Designing a nanobody against pyridoxamine 5'-phosphate oxidase

Our target is this sequence from the pyridoxamine 5'-phosphate oxidase of Barrientosiimonas: MTTPPSPKSPADETPPPVGRLVHEALSKSSVLWVGATPAEAVAAWFAYHDEQVLLVTGPGEQPLPFLGDEASIVLRGKDSRARLAVLPCAVRVLPVDDPAWPEAAAALAAERLNADVLPAELPRRWADTGVTVLALAPDLERADVTVADTTGGHAPPRGRSLT

Our starting nanobody is: QVQLQESGGGLVQAGGSLRLSCAVSGSIYRVFAMGWYRQAPGKQREFVASISSRGNTNYRDSVKGRFTISRDNAKNTVYLQMNSLKPEDTAVYYCNAGVLLSTSRGETEDYWGQGTQVTVSS

In silico complex, binder last:
Amino acid sequence: MTTPPSPKSPADETPPPVGRLVHEALSKSSVLWVGATPAEAVAAWFAYHDEQVLLVTGPGEQPLPFLGDEASIVLRGKDSRARLAVLPCAVRVLPVDDPAWPEAAAALAAERLNADVLPAELPRRWADTGVTVLALAPDLERADVTVADTTGGHAPPRGRSLT
Amino acid sequence: QVQLQESGGGLVQAGGSLRLSCAVSGSIYRVFAMGWYRQAPGKQREFVASISSRGNTNYRDSVKGRFTISRDNAKNTVYLQMNSLKPEDTAVYYCNAGVLLSTSRGETEDYWGQGTQVTVSS
């Protein structure tokens, strides 16, 4: 096929980069799966902030598996049968005195839907109780963006073989 | 110097509707959460609804499906649309904002409005 007919407009010619697709999925998701490997991943709530996935675990918070300096995130579709992406991530623990901690904690507090305290009390309580705050940076070059299973047949790239 | 300005309360018949609003002003780094609480005479203040800057919402079970919280991030304003009001919704409604004042010192504070009376007559 010649390249000229398909590239009609700039918007139609340039599919979104993998990074844009990942950012969109993370921005719209309320739950992800995280673990040292995809097979060990467990469901977790998270905040997505400054292109990083933020997690909090520890006293009074969701349990998480141990994560070393690398982890995997799995994103799934709404029906939980469709895997959208597997994201290898670099993991950084944010200690309470890290310059990034205050904004990370505020972003996490904003997403804690089952709050038993006022939103601004959560970062203060977290600092006092010794929770662990993690920042996960997805490695977009290694991201495996997997669409839902295609049909078992060899459907044409643009829909069914109508012609 | 952070101030919350509430409006929209009043007297309404059962089954009626009201829309509350609350605007946050002042020198702040980020309003990271906004919500509504209410307190009836002789009762503890109770959570009604909250919304994050991402738009995630949470509701008290007794108001789900009747109340809708929404947010205009450009105006730092939160709204509570209250439909199908019942006499048990009668209370002073308070706006709360969770504010990050500074990233360098990690200061977070909750700010409250003065409250607006909602009265639902049967």

The site spans two helical stretches of the target, Pro102 to Glu111 and Pro119 to Arg124, with a strand at Ala47 to His49 nearby. Alanines and prolines form a nonpolar patch among the charged Glu103, Glu111 and Arg124. We number each chain sequentially, without an antibody scheme.

Every structure here is computed, and every verdict on binding is a prediction rather than a measurement. Each design is built from the best so far, which we call the working design.

We begin with Phe32→Tyr in CDR1, plus Gly98→Val and Thr108→Met in CDR3. Computed against the working design, they are strongly negative for binding. Originally, the binder's Phe32 covers target Ala106, Ala109, Ala110, Pro119 and Ala120, while its Thr108 hydrogen-bonds to the backbone of target Ala120. The variant cannot be placed reliably, and we cannot single out a cause.

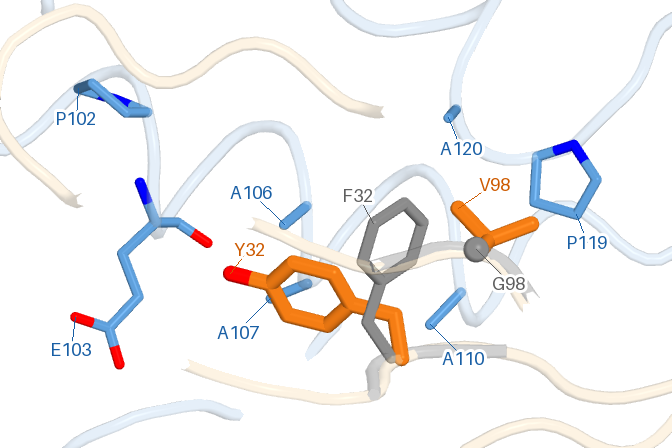
Phe32→Tyr and Gly98→Val are overlaid on the earlier pose, with old side chains gray, new ones orange, and target residues, including Ala106 and Pro119, blue. The close-ups each come from a single predicted structure, whose polar contacts are dashed; some don't hold up in repeat predictions, and the text doesn't count them.

Now Arg54→Lys in CDR2 versus the working design: the two are predicted to bind about equally. Arginine makes a salt bridge with target Glu111 and a hydrogen bond to the backbone of target Ser29. Lysine only grazes the target, so the contacts do not explain the tie. We keep arginine.

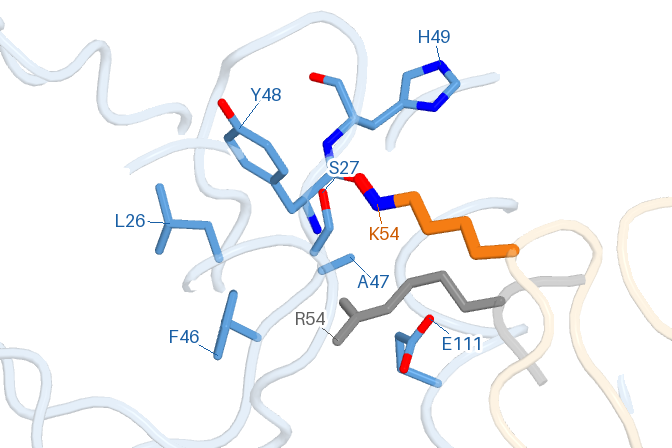
Arg54→Lys is shown with target Tyr48, His49 and Glu111.

With Asn58→Leu in CDR2 and Gly106→Ala and Thr108→Ile in CDR3, we get a much looser predicted binder. The first two positions hardly meet the target beforehand. Isoleucine lacks threonine's hydroxyl, which may cost the bond to target Ala120, but the new pose is uncertain.

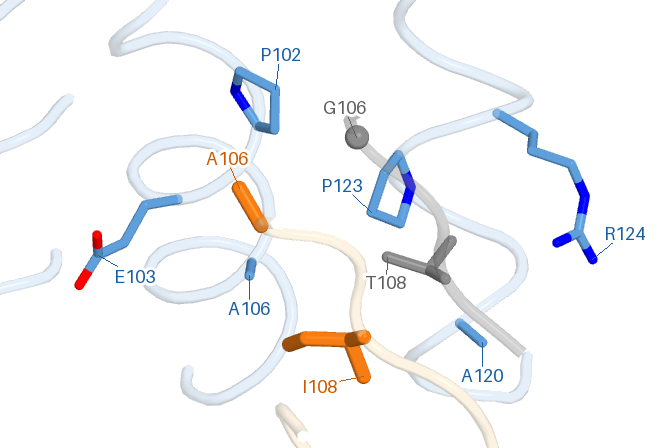
Thr108→Ile and Gly106→Ala appear near target Pro102, Ala120 and Pro123.

For Asn56→Glu and Thr57→Asn in CDR2 with Asp110→Tyr in CDR3, the computed effect is strongly negative. Binder Asn56 normally hydrogen-bonds to target Glu111, and binder Asp110 to the backbone of target Ala120; position 57 has no stable contact. Charge repulsion or the bulky ring could be responsible, though we have no dependable structure to check.

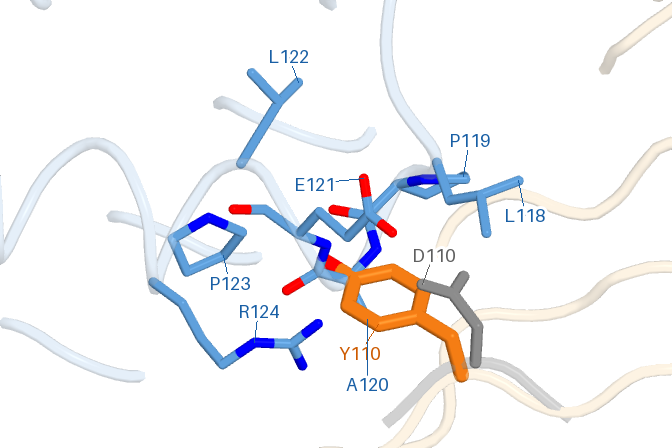
Asp110→Tyr is overlaid on the earlier pose beside target Leu118 and Ala120.

So, Asn56→Leu versus the working design: predicted binding is about the same. The hydrogen bond to target Glu111 gives way to packing against target Ser30, perhaps an even trade. Asparagine stays.

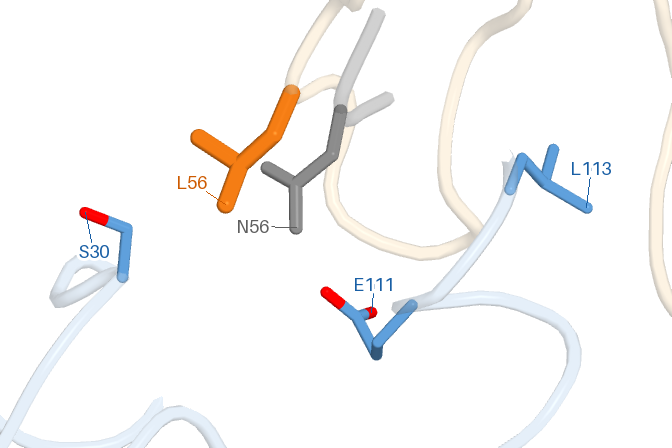
Asn56→Leu is shown with target Ser30, Glu111 and Leu113.

Next come Phe32→Leu and, in CDR3, Thr103→Val and Asp110→Tyr, giving a far looser binder in the prediction. Binder Thr103 only skims the target, so the two well-engaged positions are likelier causes. No trustworthy pose emerges.

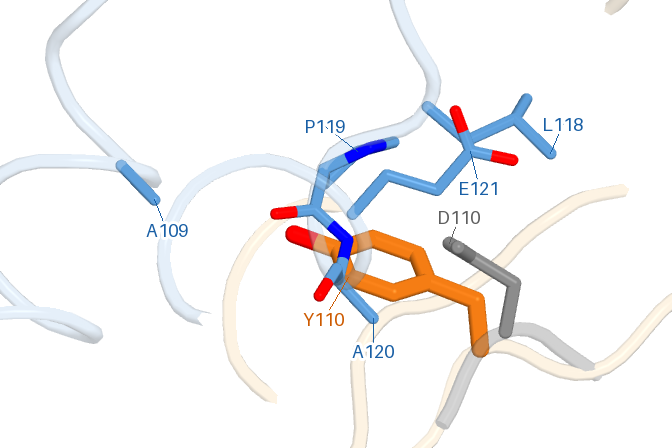
Asp110→Tyr is laid onto the earlier pose near target Leu118, Pro119 and Ala120.

Computed on its own, Phe32→Trp is strongly negative for binding. The new contacts are uncertain, but the phenyl ring lies against the target's alanines and Pro119, and the larger indole plausibly does not fit there. A nonpolar patch can still be selective about shape.

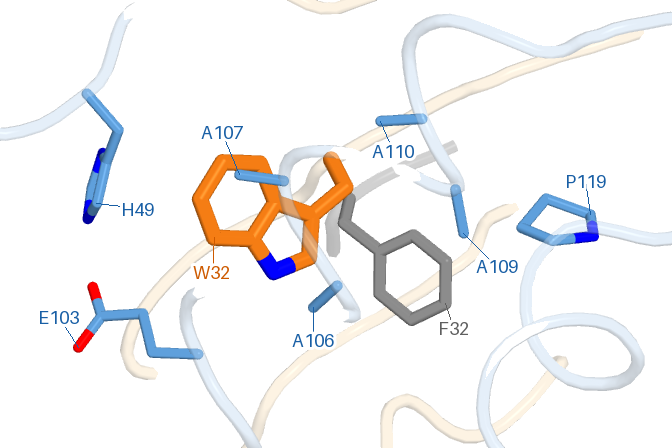
Phe32→Trp appears with target Ala106, Ala110 and Pro119.

Set Asn96→Gly and Asp110→Asn, both in CDR3, against the working design, and the variant is predicted to bind more weakly. Position 96 loses a glancing touch on target Leu118 and Pro119, while the new Asn110 keeps aspartate's contacts. The contacts thus explain little; lost charge or a more flexible backbone might matter.

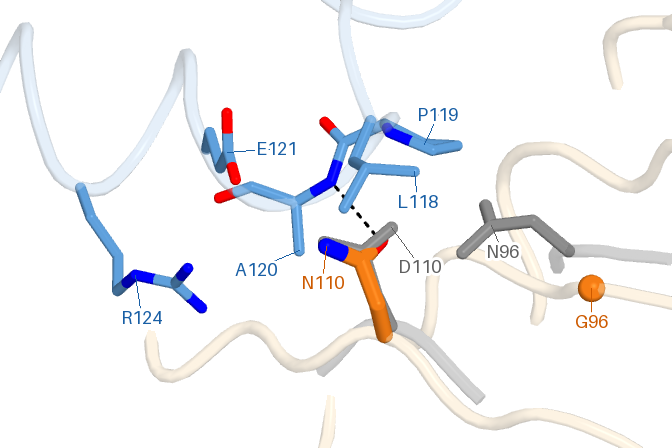
Asp110→Asn and Asn96→Gly are shown by target Leu118, Pro119 and Ala120.

The pair Phe32→Leu and Asp110→Glu yields a much looser predicted binder. Both original residues contact target Ala120, and the variant has no reliable placement. Nonpolar character and charge are preserved, which suggests that shape or length matters at one or both positions.

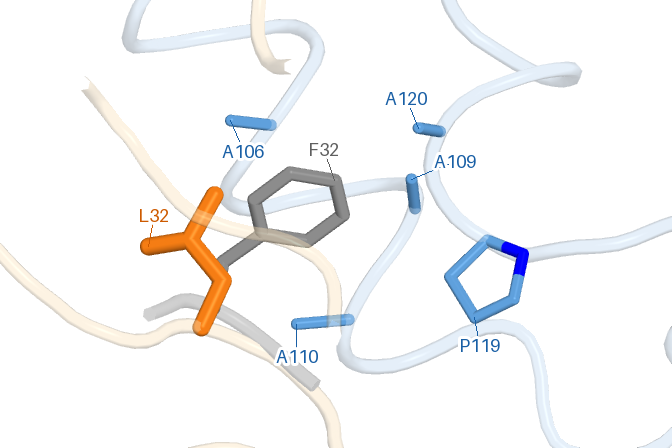
Phe32→Leu is overlaid on the earlier pose near target Ala106, Ala109 and Pro119.

For Asn56→Leu, Thr103→Trp and Thr108→Leu, the computed result is strongly negative. We cannot trust the new pose. Since the first change is neutral alone, suspicion falls on the bulky tryptophan or on losing the threonine that bonds to target Ala120.

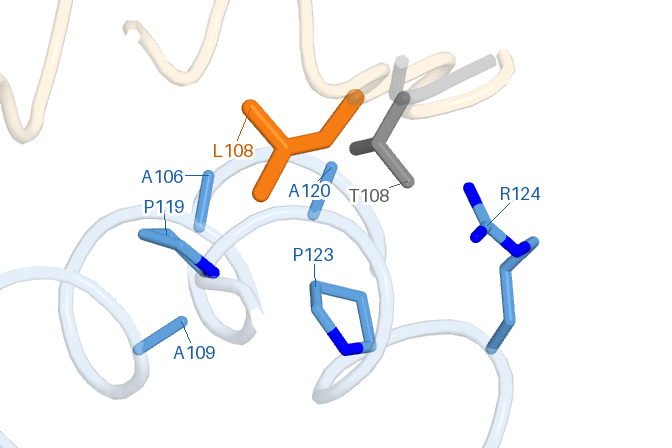
Thr108→Leu is laid onto the earlier pose by target Ala120, Pro123 and Arg124.

Now Phe32→Trp with Asp110→Gln, versus the working design: the variant is expected to bind far more weakly. Its contacts are unresolved. Tryptophan alone already does comparable harm, so we learn little about glutamine.

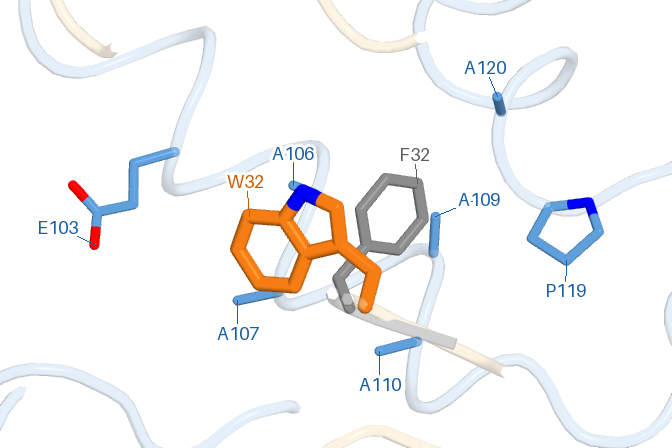
Phe32→Trp is overlaid on the earlier pose among target Ala106, Ala110 and Ala120.

With Tyr29→Arg in CDR1 and Thr108→Ser, we get a tighter predicted binder. Arginine gives up tyrosine's hydrogen bond and packing with target Glu103. Serine still rests on target Pro123 but loses the bonds to target Ala120 and Arg124. These contacts do not account for the gain. Both changes enter the working design.

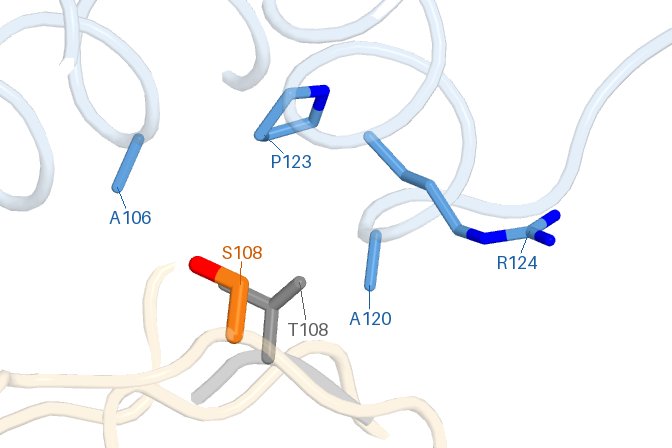
Thr108→Ser is shown with target Ala120, Pro123 and Arg124.

Computed together, Arg29→Tyr, Ser53→Ile in CDR2 and Gly98→Phe are positive for binding. The restored tyrosine regains its hold on target Glu103, and position 53 has no steady contact either way. Where glycine merely brushes target Pro119, the new Phe98 covers target Ala106, Ala109, Ala110, Pro119 and Ala120.

Notice that binder Phe32 now leaves target Pro119 and Ala120 and picks up target His49, Glu103 and Ala107. Two rings probably bury more surface than one, although no change is isolated here. We carry all three forward.

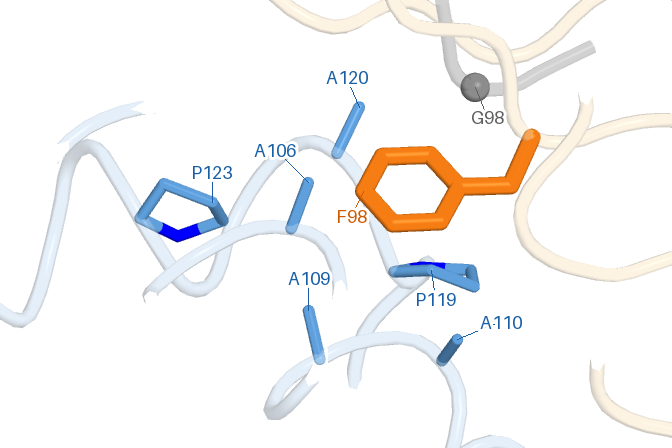
Gly98→Phe appears against target Ala106, Ala109, Ala110, Pro119 and Ala120.

So, Ala33→Leu in CDR1 versus this working design: the variant is predicted to bind more tightly. Alanine touches target Ala110 and Leu113, whereas leucine spans target Ala110 and Pro119, plausibly filling nonpolar space between the helices. Binder Ser108 also gains a backbone hydrogen bond to target Arg124. We keep the leucine.

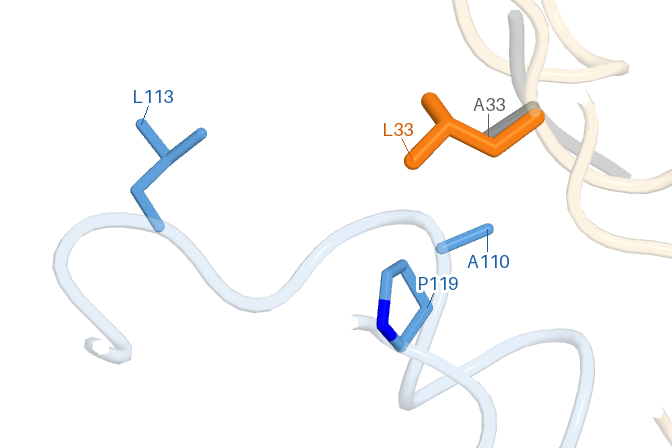
Ala33→Leu is shown with target Ala110, Leu113 and Pro119.

Making Arg54→Val and Asp110→Ser produces a looser predicted binder. By now the arginine bonds to the backbones of target Leu26, Ser29 and Phe46 and pairs with target Glu111, which a valine side chain cannot do. Serine scarcely reaches target Ala120, and the binder's Ser108 and Glu109 lose target Arg124, while its Trp112 loses target Leu118. Either change could be responsible, and we take neither.

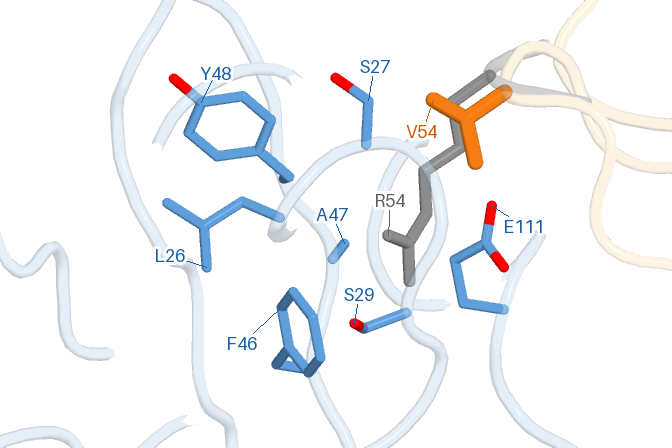
Arg54→Val appears near target Ser29, Phe46, Tyr48 and Glu111.

For Arg30→Tyr and Phe32→Tyr in CDR1 with Glu109→Tyr in CDR3, the computed effect is strongly negative. Two salt bridges disappear, binder Arg30 to target Glu103 and binder Glu109 to target Arg124, and binder Tyr29 lets go as well. The new Tyr30 meets target His49 and the new Tyr32 lies on the target's alanines, apparently too little compensation. The working design stands.

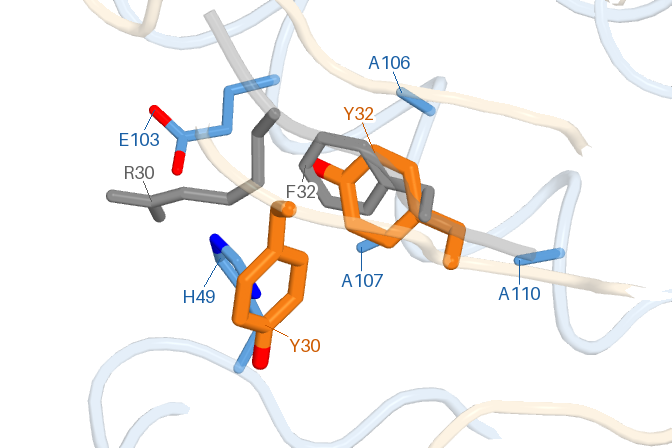
Phe32→Tyr and Arg30→Tyr are shown with target His49, Glu103 and Ala107.

Now Phe98→Leu versus the working design: predicted binding is about the same. Leucine keeps target Ala106, Pro119 and Ala120 but not target Ala109 and Ala110, and a few contacts shift elsewhere. An aromatic ring seems unnecessary here, though with no gain we retain phenylalanine.

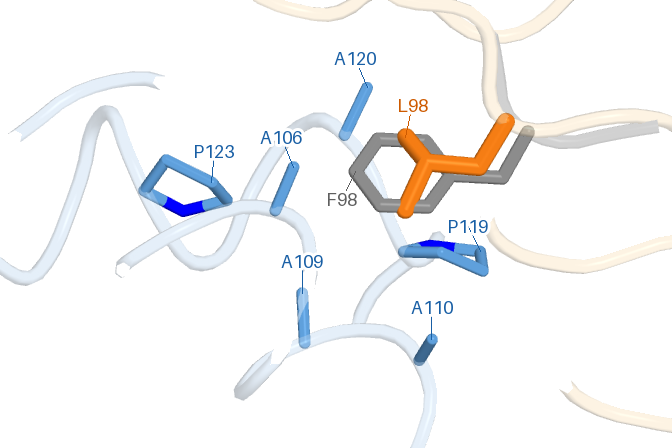
Phe98→Leu appears beside target Ala106, Pro119 and Ala120.

The best design overall carries Ala33→Leu, Ser53→Ile, Gly98→Phe and Thr108→Ser. Its interface is modelled with confidence, and it is predicted to bind far better than the start.

Its sequence is: QVQLQESGGGLVQAGGSLRLSCAVSGSIYRVFLMGWYRQAPGKQREFVASISIRGNTNYRDSVKGRFTISRDNAKNTVYLQMNSLKPEDTAVYYCNAFVLLSTSRGESEDYWGQGTQVTVSS

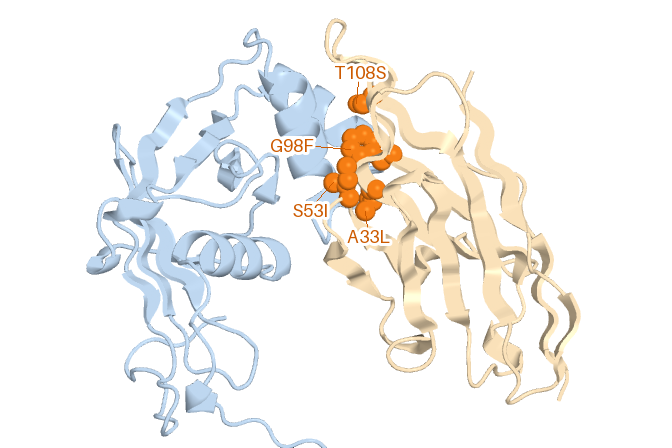
The whole final complex has the target in pale blue, the binder in pale orange, and side chains that differ from the start as orange spheres.

What does this target want? The predictions favor nonpolar cover over its alanines and Pro119, supplied by phenylalanine at binder position 32, leucine at 33, and phenylalanine or leucine at 98. Around that core they favor polar partners: the binder's Tyr29 and Arg30 for target Glu103, its Arg54 for target Glu111, its Glu109 for target Arg124, and its Asp110 for the backbone of target Ala120. Binder position 108 seems to suit a small hydroxyl side chain, while lysine at 54 and leucine at 56 are tolerated in the starting design.

The clearest thing to avoid is tryptophan at binder position 32. The predictions also lean against tyrosine or leucine there, larger nonpolar residues at 108, replacing Asp110, and removing the salt bridges, although those warnings all come from changes made in combination.